Variants of an antibody Fv against a BolA family protein

The target was a BolA family transcriptional regulator from Alphaproteobacteria.

Target sequence: MSIADRIREKLLYFNPSDLVVRDESEKHKGHSGWKEGGQTHFHVHIVSDFFSGKSKLQRHRIINELLHDDIKMIHALSLSTKTSDEVGEIE

Starting Fv, numbered sequentially along each chain: VH: EVQLVQSGAEVKKPGESLKISCKGSGYTSTYYAIGWVRQMPGKGLEWMGIILMFFDVMRYSPSFQGQVTISADKSITTAYLQWSSLKASDTAMYYCARLDGFRGYDYWGQGTLVTVSS VL: DIVMTQTPLSSPVTLGQPASISCRSSQSLDRRTGIRRFSWLQQRPGQPPRLLIYDVSNRFSGVPDRFSGSGAGTDFTLKISRVEAEDVGVYYCMQNLRLPRTFGGGTKVEIK

In silico complex, binder last:
Amino acid sequence: MSIADRIREKLLYFNPSDLVVRDESEKHKGHSGWKEGGQTHFHVHIVSDFFSGKSKLQRHRIINELLHDDIKMIHALSLSTKTSDEVGEIE
Amino acid sequence: EVQLVQSGAEVKKPGESLKISCKGSGYTSTYYAIGWVRQMPGKGLEWMGIILMFFDVMRYSPSFQGQVTISADKSITTAYLQWSSLKASDTAMYYCARLDGFRGYDYWGQGTLVTVSS
Amino acid sequence: DIVMTQTPLSSPVTLGQPASISCRSSQSLDRRTGIRRFSWLQQRPGQPPRLLIYDVSNRFSGVPDRFSGSGAGTDFTLKISRVEAEDVGVYYCMQNLRLPRTFGGGTKVEIK
Repeated sequence: MSIADRIREKLLYFNPSDLVVRDESEKHKGHSGWKEGGQTHFHVHIVSDFFSGKSKLQRHRIINELLHDDIKMIHALSLSTKTSDEVGEIE
Repeated sequence: EVQLVQSGAEVKKPGESLKISCKGSGYTSTYYAIGWVRQMPGKGLEWMGIILMFFDVMRYSPSFQGQVTISADKSITTAYLQWSSLKASDTAMYYCARLDGFRGYDYWGQGTLVTVSS
Repeated sequence: DIVMTQTPLSSPVTLGQPASISCRSSQSLDRRTGIRRFSWLQQRPGQPPRLLIYDVSNRFSGVPDRFSGSGAGTDFTLKISRVEAEDVGVYYCMQNLRLPRTFGGGTKVEIK
């Protein structure tokens, strides 16, 4: 199971209405922390109403706690965290 | 095998408190949530709320906010539903269900019948 | 809140004949990626609900292949190709996309 698949499975804990986990390692080819074969840089876009009433910093902390062991295995993780109301009707 | 075993039926009077339980077994509880569902006699299913046991995060249906308390003891994989002051209108069957990220509410408890009458 | 509206309220069916149950949501349940948060539950008389179909069309473990689900957007259908005596009960649709979670009002399937 890939690192992205493990991250995706854990984030389902927040019962998201939208969840995208992208391996973005190719965008960092040649930079520190990059290695051939990928799985070093990830972006997470997650929409969950469990984030209601929580700041972006609080959301980031909760996700980092959940993914504590997986974060140790990668170089970088970027997050886009929203509630359904923050996305709007079209997205 | 996954099982959710709920506490037994209760007969109570209006104004009394009550705490019912839902104990999970046969799975690792860390990344599962427990939802509570009410079914009034002869009626459909009503979602009451859910607890993310690992983070002790609760979310309630607006209809039940302030009416009940959802809590958990993750050390024994047990969720609770609690009333501080029961009303006759609380007479119903109460189910717990496990939230799986892929399948939704995949396993359900057997139900706890709560009867509130004078 | 996303309102889930089921039809019919009651579906009396002759043994061995098909049954079809509709559910309409007040908002689209479509997503860009991932699992669509729509499911069907069965509640036999005197029993707790059980999961039949998740992600619109995936049968849960142990569910016979005579049950099938379909749909997209706001419009979803559960079909039973040949109703058997054990299929008597109430069927609920449910969305798990937004809080609060909501159920349809139920459809009673019974043998006539």

Every structure and outcome described here was predicted by computation, and none was measured in an experiment.

The first candidate changed T to S at light position 33 and N to S at light position 96, and was predicted to bind more tightly than its parent, the starting design. Light T33 had rested against target V20, whereas the serine only grazed target S17, D18 and L19. Light position 96 stayed at the fringe of target N15. Elsewhere, heavy R59 no longer lay close to the like charge of target K54. That may have helped, but the contacts did not clearly explain the gain. Both serines were carried forward in the new parent.

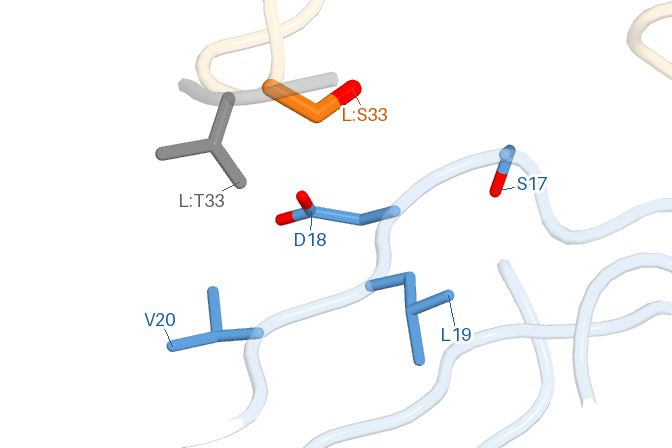
T to S at light position 33, with the old side chain in gray, the new one in orange, and target S17, D18, L19 and V20 in blue. Here and below, any dashes link polar atoms that lie close in one sampled model; the description keeps to bonds found in a majority of the models.

With Y to D at heavy position 31 and L to K at light position 99, the next candidate was, by the model's reckoning, a far weaker binder than the parent. Heavy Y31 had lain against target L66, while light L99 had packed with target D49 and F50 and made a backbone hydrogen bond to D49. The variant could not be placed reliably on the target, so its contacts were unknown. Putting charges where there had been largely nonpolar packing was a plausible cause, though neither change could be singled out.

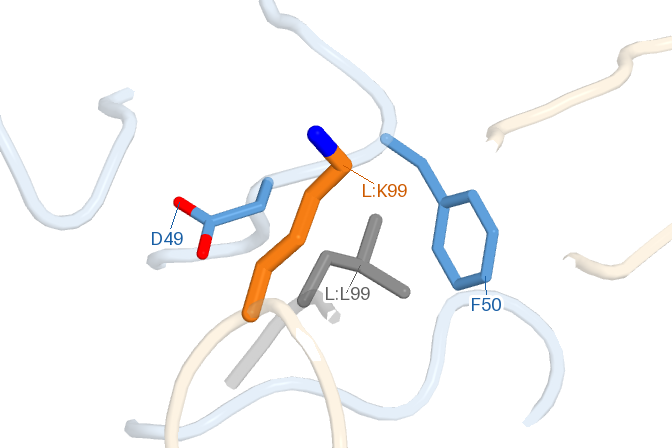
L to K at light position 99, beside target D49 and F50.

Following V to I at heavy position 57, the complex was computed to be more stable. Both residues leaned on target K54 from the second heavy-chain loop. Lysine has a long hydrocarbon stem beneath its charge, and the extra carbon of isoleucine may have fitted against it more fully. The isoleucine became part of the parent.

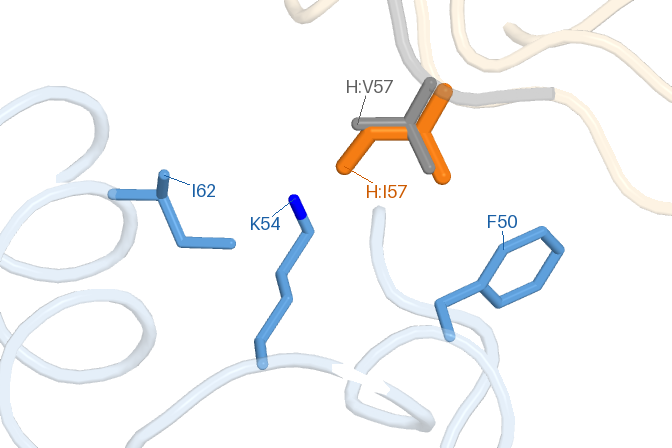
V to I at heavy position 57, with target F50, K54 and I62.

The candidate carrying T to M at heavy position 30 and F to I at heavy position 55 was predicted to bind worse. Heavy position 30 only brushed target Y13 with either residue. Heavy F55, however, had spanned a helical surface formed by target Y13, F14, I62, E65 and L66, and isoleucine reached only Y13 and F14. The likelier cause was therefore the loss of the ring, whose breadth a smaller, branched side chain could not match. Neither change was kept.

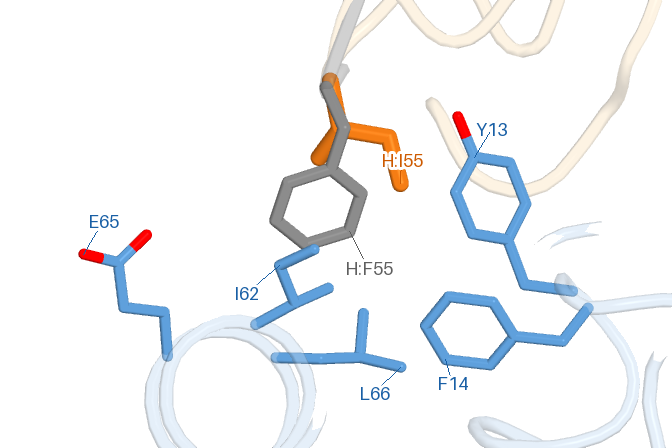
F to I at heavy position 55, with target Y13, F14, I62, E65 and L66.

Judged against the parent, F to Y at heavy position 54 with S to T at light position 33 conferred little change in predicted binding. The tyrosine kept the backbone hydrogen bond to target Y13 and the contact with target E65, but no longer packed against Y13. Light S33, which in this parent hydrogen-bonded to target D18, gave way to a threonine that simply rested on D18 and L19, and light I35 lost its contact with D18. These exchanges appeared to cost little overall, and the parent was retained.

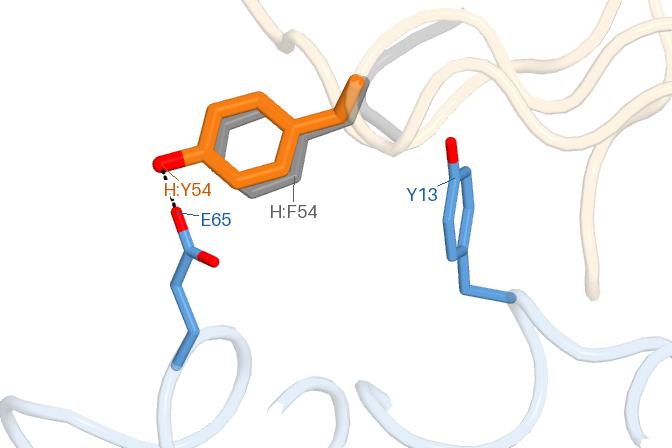
F to Y at heavy position 54, near target Y13 and E65.

Changing R to Y at light position 37 and R to N at light position 98 seemed, in the model, to hurt binding. The tyrosine reproduced the contacts of light R37, lying against target N15 and hydrogen-bonding to the backbone of target P16. Light R98 had formed salt bridges with target D49 and D85 and a hydrogen bond with target S84, whereas the short, neutral asparagine found no lasting partner. Leaving this acidic patch probably explained the decline, although contacts with target Y13 were also lost. A new salt bridge from light R32 to target D18 did not compensate, and the candidate was set aside.

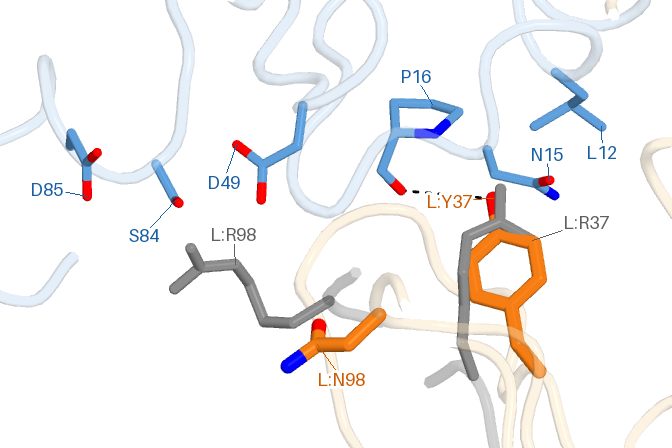
R to Y at light position 37 and R to N at light position 98, with target N15, P16, D49, S84 and D85.

After S to N at light position 96 and L to I at light position 99, the Fv was expected to bind about as tightly as the parent. Light position 96 remained in marginal contact with target N15. The isoleucine preserved the backbone hydrogen bond to target D49 and the packing against D49 and F50, suggesting that either aliphatic shape suited this site. The parent stayed as it was.

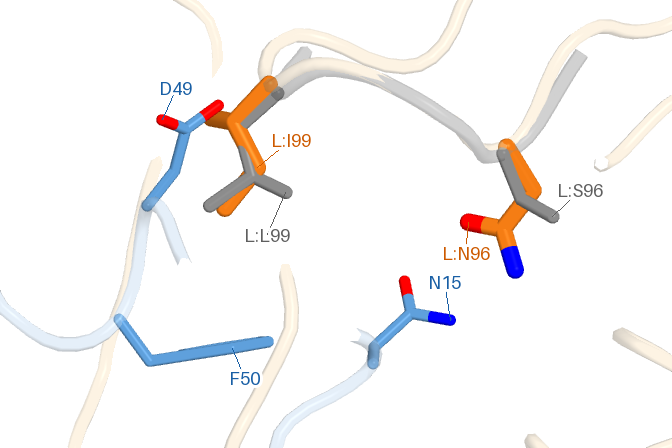
S to N at light position 96 and L to I at light position 99, with target N15, D49 and F50.

A candidate with I to Y at light position 35 and R to H at light position 37 was modelled as roughly the parent's equal. Light I35 had touched target D18 and L19, while the tyrosine made no steady contact. Histidine, like arginine, lay against target N15 and hydrogen-bonded to the backbone of target P16, a role apparently open to several side chains. Light R98 lost its salt bridge to target D85, but light R31 and R101 gained packing against target S17 and N15, respectively, perhaps offsetting the losses. The changes were not adopted.

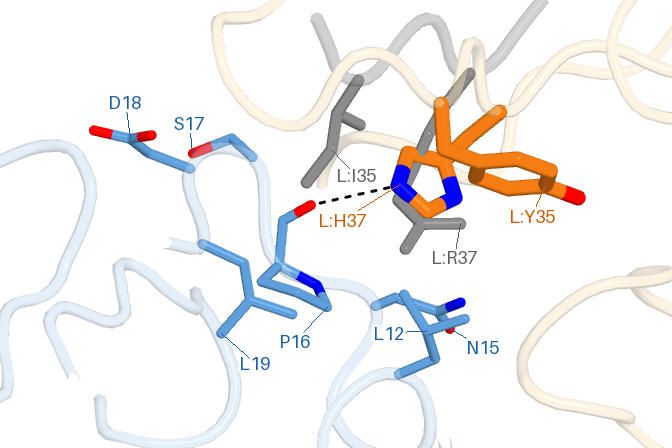
I to Y at light position 35 and R to H at light position 37, with target N15, P16, S17, D18 and L19.

Following F to K at heavy position 102 and R to F at light position 101, the predicted complex was more stable. Heavy F102 had only skimmed target L12. The lysine packed against L12 and formed a salt bridge with target E9, so both its stem and its charge found partners on the same helix. Light F101 gave up the arginine's hydrogen bond to target N15, but light R37 and S96 gained hydrogen bonds to that residue. The salt bridge offered a reasonable explanation, though the two changes were never separated. Both passed into the parent.

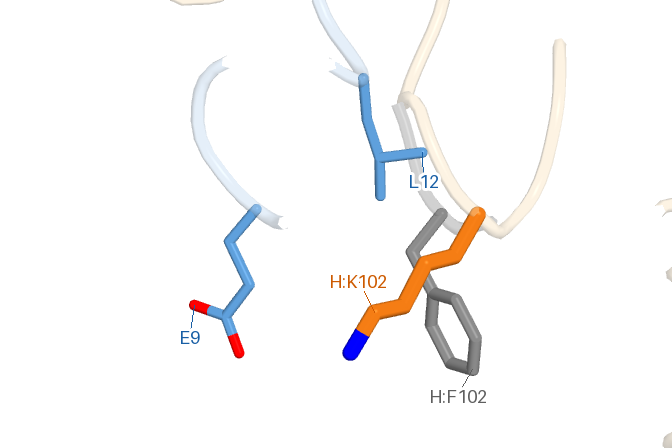
F to K at heavy position 102, beside target E9 and L12.

The candidate with M to L at heavy position 53 and F to W at heavy position 55 was computed to bind about as well as this new parent. Tryptophan covered target Y13, F14, I62 and L66, losing E65 but adding a hydrogen bond to the backbone of I62. Heavy L53 lacked the methionine's backbone hydrogen bond to target Y13, and heavy L52 and F54 also lost their hold on Y13 as heavy Y32 came against it. A broad aromatic ring at heavy position 55 seemed to keep the patch covered despite this rearrangement. The parent was kept.

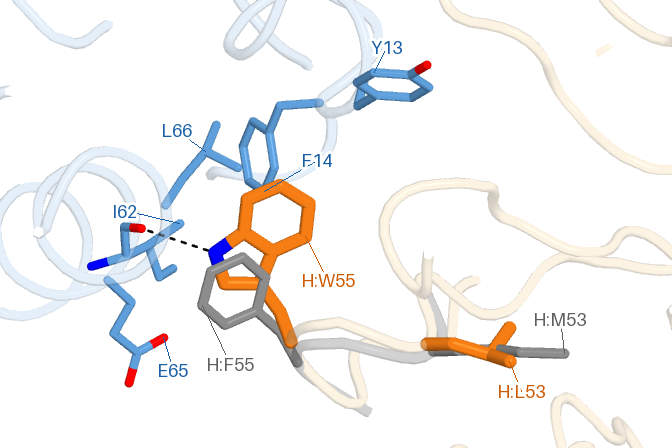
M to L at heavy position 53 and F to W at heavy position 55, with target Y13, F14, I62, E65 and L66.

Relative to the parent, S to K at light position 33 made no appreciable difference to predicted binding. The serine had packed against target D18 and hydrogen-bonded to it through both backbone and side chain. Lysine held no steady contact, and light I35 also let go of D18. Light R31, however, gained hydrogen bonds to the backbone of target P16 and S17, suggesting that the loop had another way to engage. The serine remained.

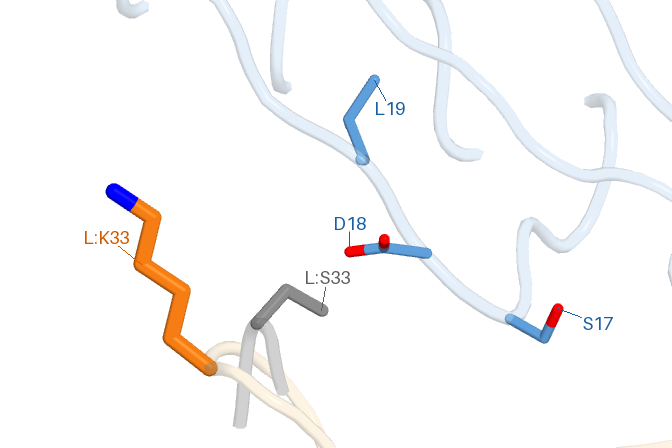
S to K at light position 33, near target S17, D18 and L19.

On its own, S to T at light position 33 appeared neutral for binding in the model. Threonine retained the packing and the side-chain hydrogen bond with target D18, losing only the backbone bond. Either small hydroxyl residue apparently served in this setting, and the parent was unchanged.

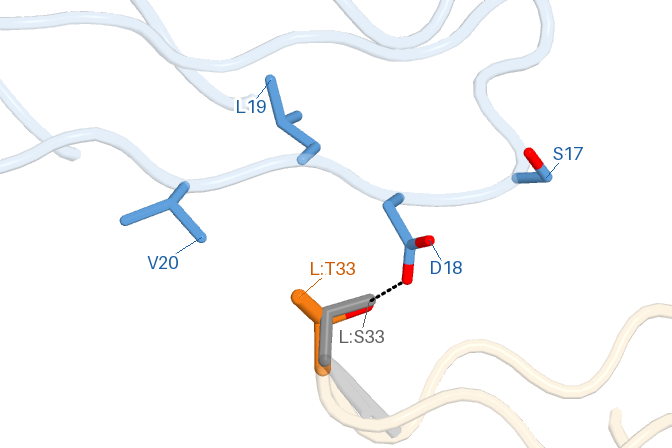
S to T at light position 33, with target S17, D18, L19 and V20.

With R to K at heavy position 59 and S to G at light position 96, the Fv was predicted to hold the target about as tightly as before. Heavy R59 had lain against target F50 and hydrogen-bonded to the backbone of F50 and to both backbone and side chain of S52. Lysine kept the F50 packing and the bond to the S52 backbone, which seemed sufficient. Light G96 preserved the backbone hydrogen bond to target N15, an interaction that needed no side chain on the antibody. Neither change was carried forward.

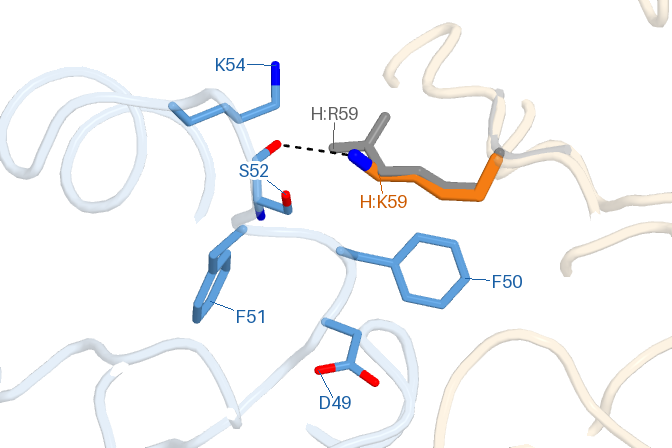
R to K at heavy position 59, with target D49, F50, F51, S52 and K54.

The candidate combining M to V at heavy position 53 with S to K at light position 33 was, by the model's estimate, about as good a binder as the parent. Valine maintained the backbone hydrogen bond to target Y13, and heavy Y32 gained one as well. The lysine again left target D18, while light R31 again bonded to the backbone of target P16 and S17. Neither position appeared to demand a particular side chain, and the parent stood.

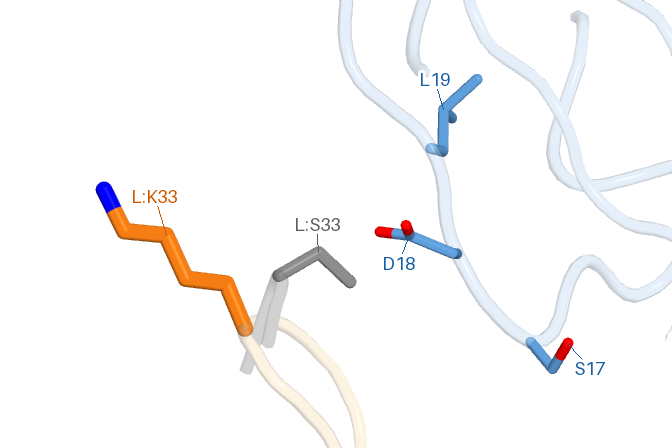
S to K at light position 33, alongside target S17, D18 and L19.

Following G to I at heavy position 101 and L to K at light position 99, the complex was predicted to be far less stable. The isoleucine packed against target L12 and Y13, where glycine had scarcely reached L12, but heavy K102 lost its packing with target L12 and heavy L99 its contact with target N15. Light K99 lost both the packing with target F50 and the backbone hydrogen bond to target D49, and formed no salt bridge with that acid. Both candidates bearing this lysine fared very poorly, making it the leading suspect, although it was never tried alone. The changes were discarded.

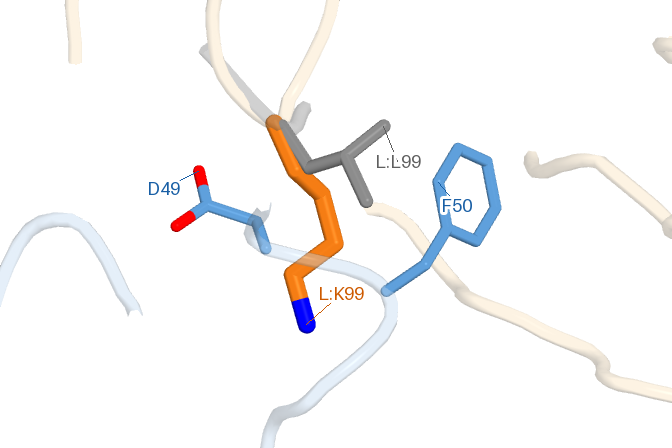
L to K at light position 99, with target D49 and F50.

The best design overall carried V to I at heavy position 57, F to K at heavy position 102, T to S at light position 33, N to S at light position 96 and R to F at light position 101. It was predicted to bind far better than the start, and its interface was modelled with confidence.

Final Fv: VH: EVQLVQSGAEVKKPGESLKISCKGSGYTSTYYAIGWVRQMPGKGLEWMGIILMFFDIMRYSPSFQGQVTISADKSITTAYLQWSSLKASDTAMYYCARLDGKRGYDYWGQGTLVTVSS VL: DIVMTQTPLSSPVTLGQPASISCRSSQSLDRRSGIRRFSWLQQRPGQPPRLLIYDVSNRFSGVPDRFSGSGAGTDFTLKISRVEAEDVGVYYCMQSLRLPFTFGGGTKVEIK

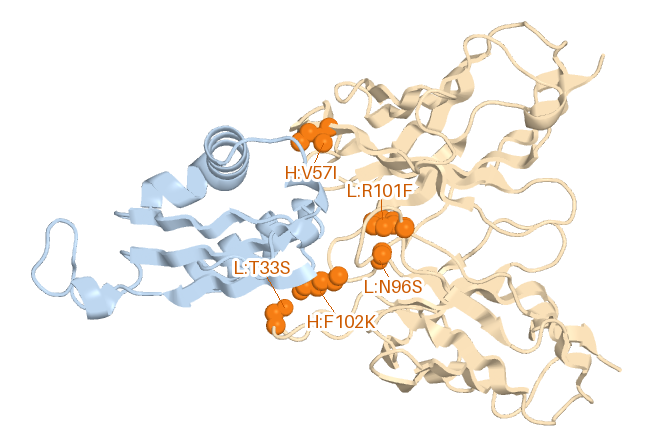
The whole final complex, with the target in pale blue, the Fv in pale orange and the side chains that differ from the start as orange spheres.

The predictions favored a binder that covered the target's nonpolar surfaces and met its acidic patches with long basic side chains. Heavy position 55 was best served by a broad aromatic ring, F or W, across target Y13, F14, I62 and L66. Light position 99 suited L or I against target F50, a residue also contacted by heavy I50, L52 and R59, and isoleucine was preferred to valine at heavy position 57. The favored designs had arginine at light position 98, facing target D49 and D85, and lysine at heavy position 102, facing target E9, the latter in company with light F101. Heavy position 53 and light positions 33 and 96 tolerated varied side chains, and heavy position 59 accepted R or K. The changes to avoid, each inferred from paired changes, were trading the ring at heavy position 55 for a smaller aliphatic group, removing the long cation at light position 98 and, above all, placing lysine at light position 99.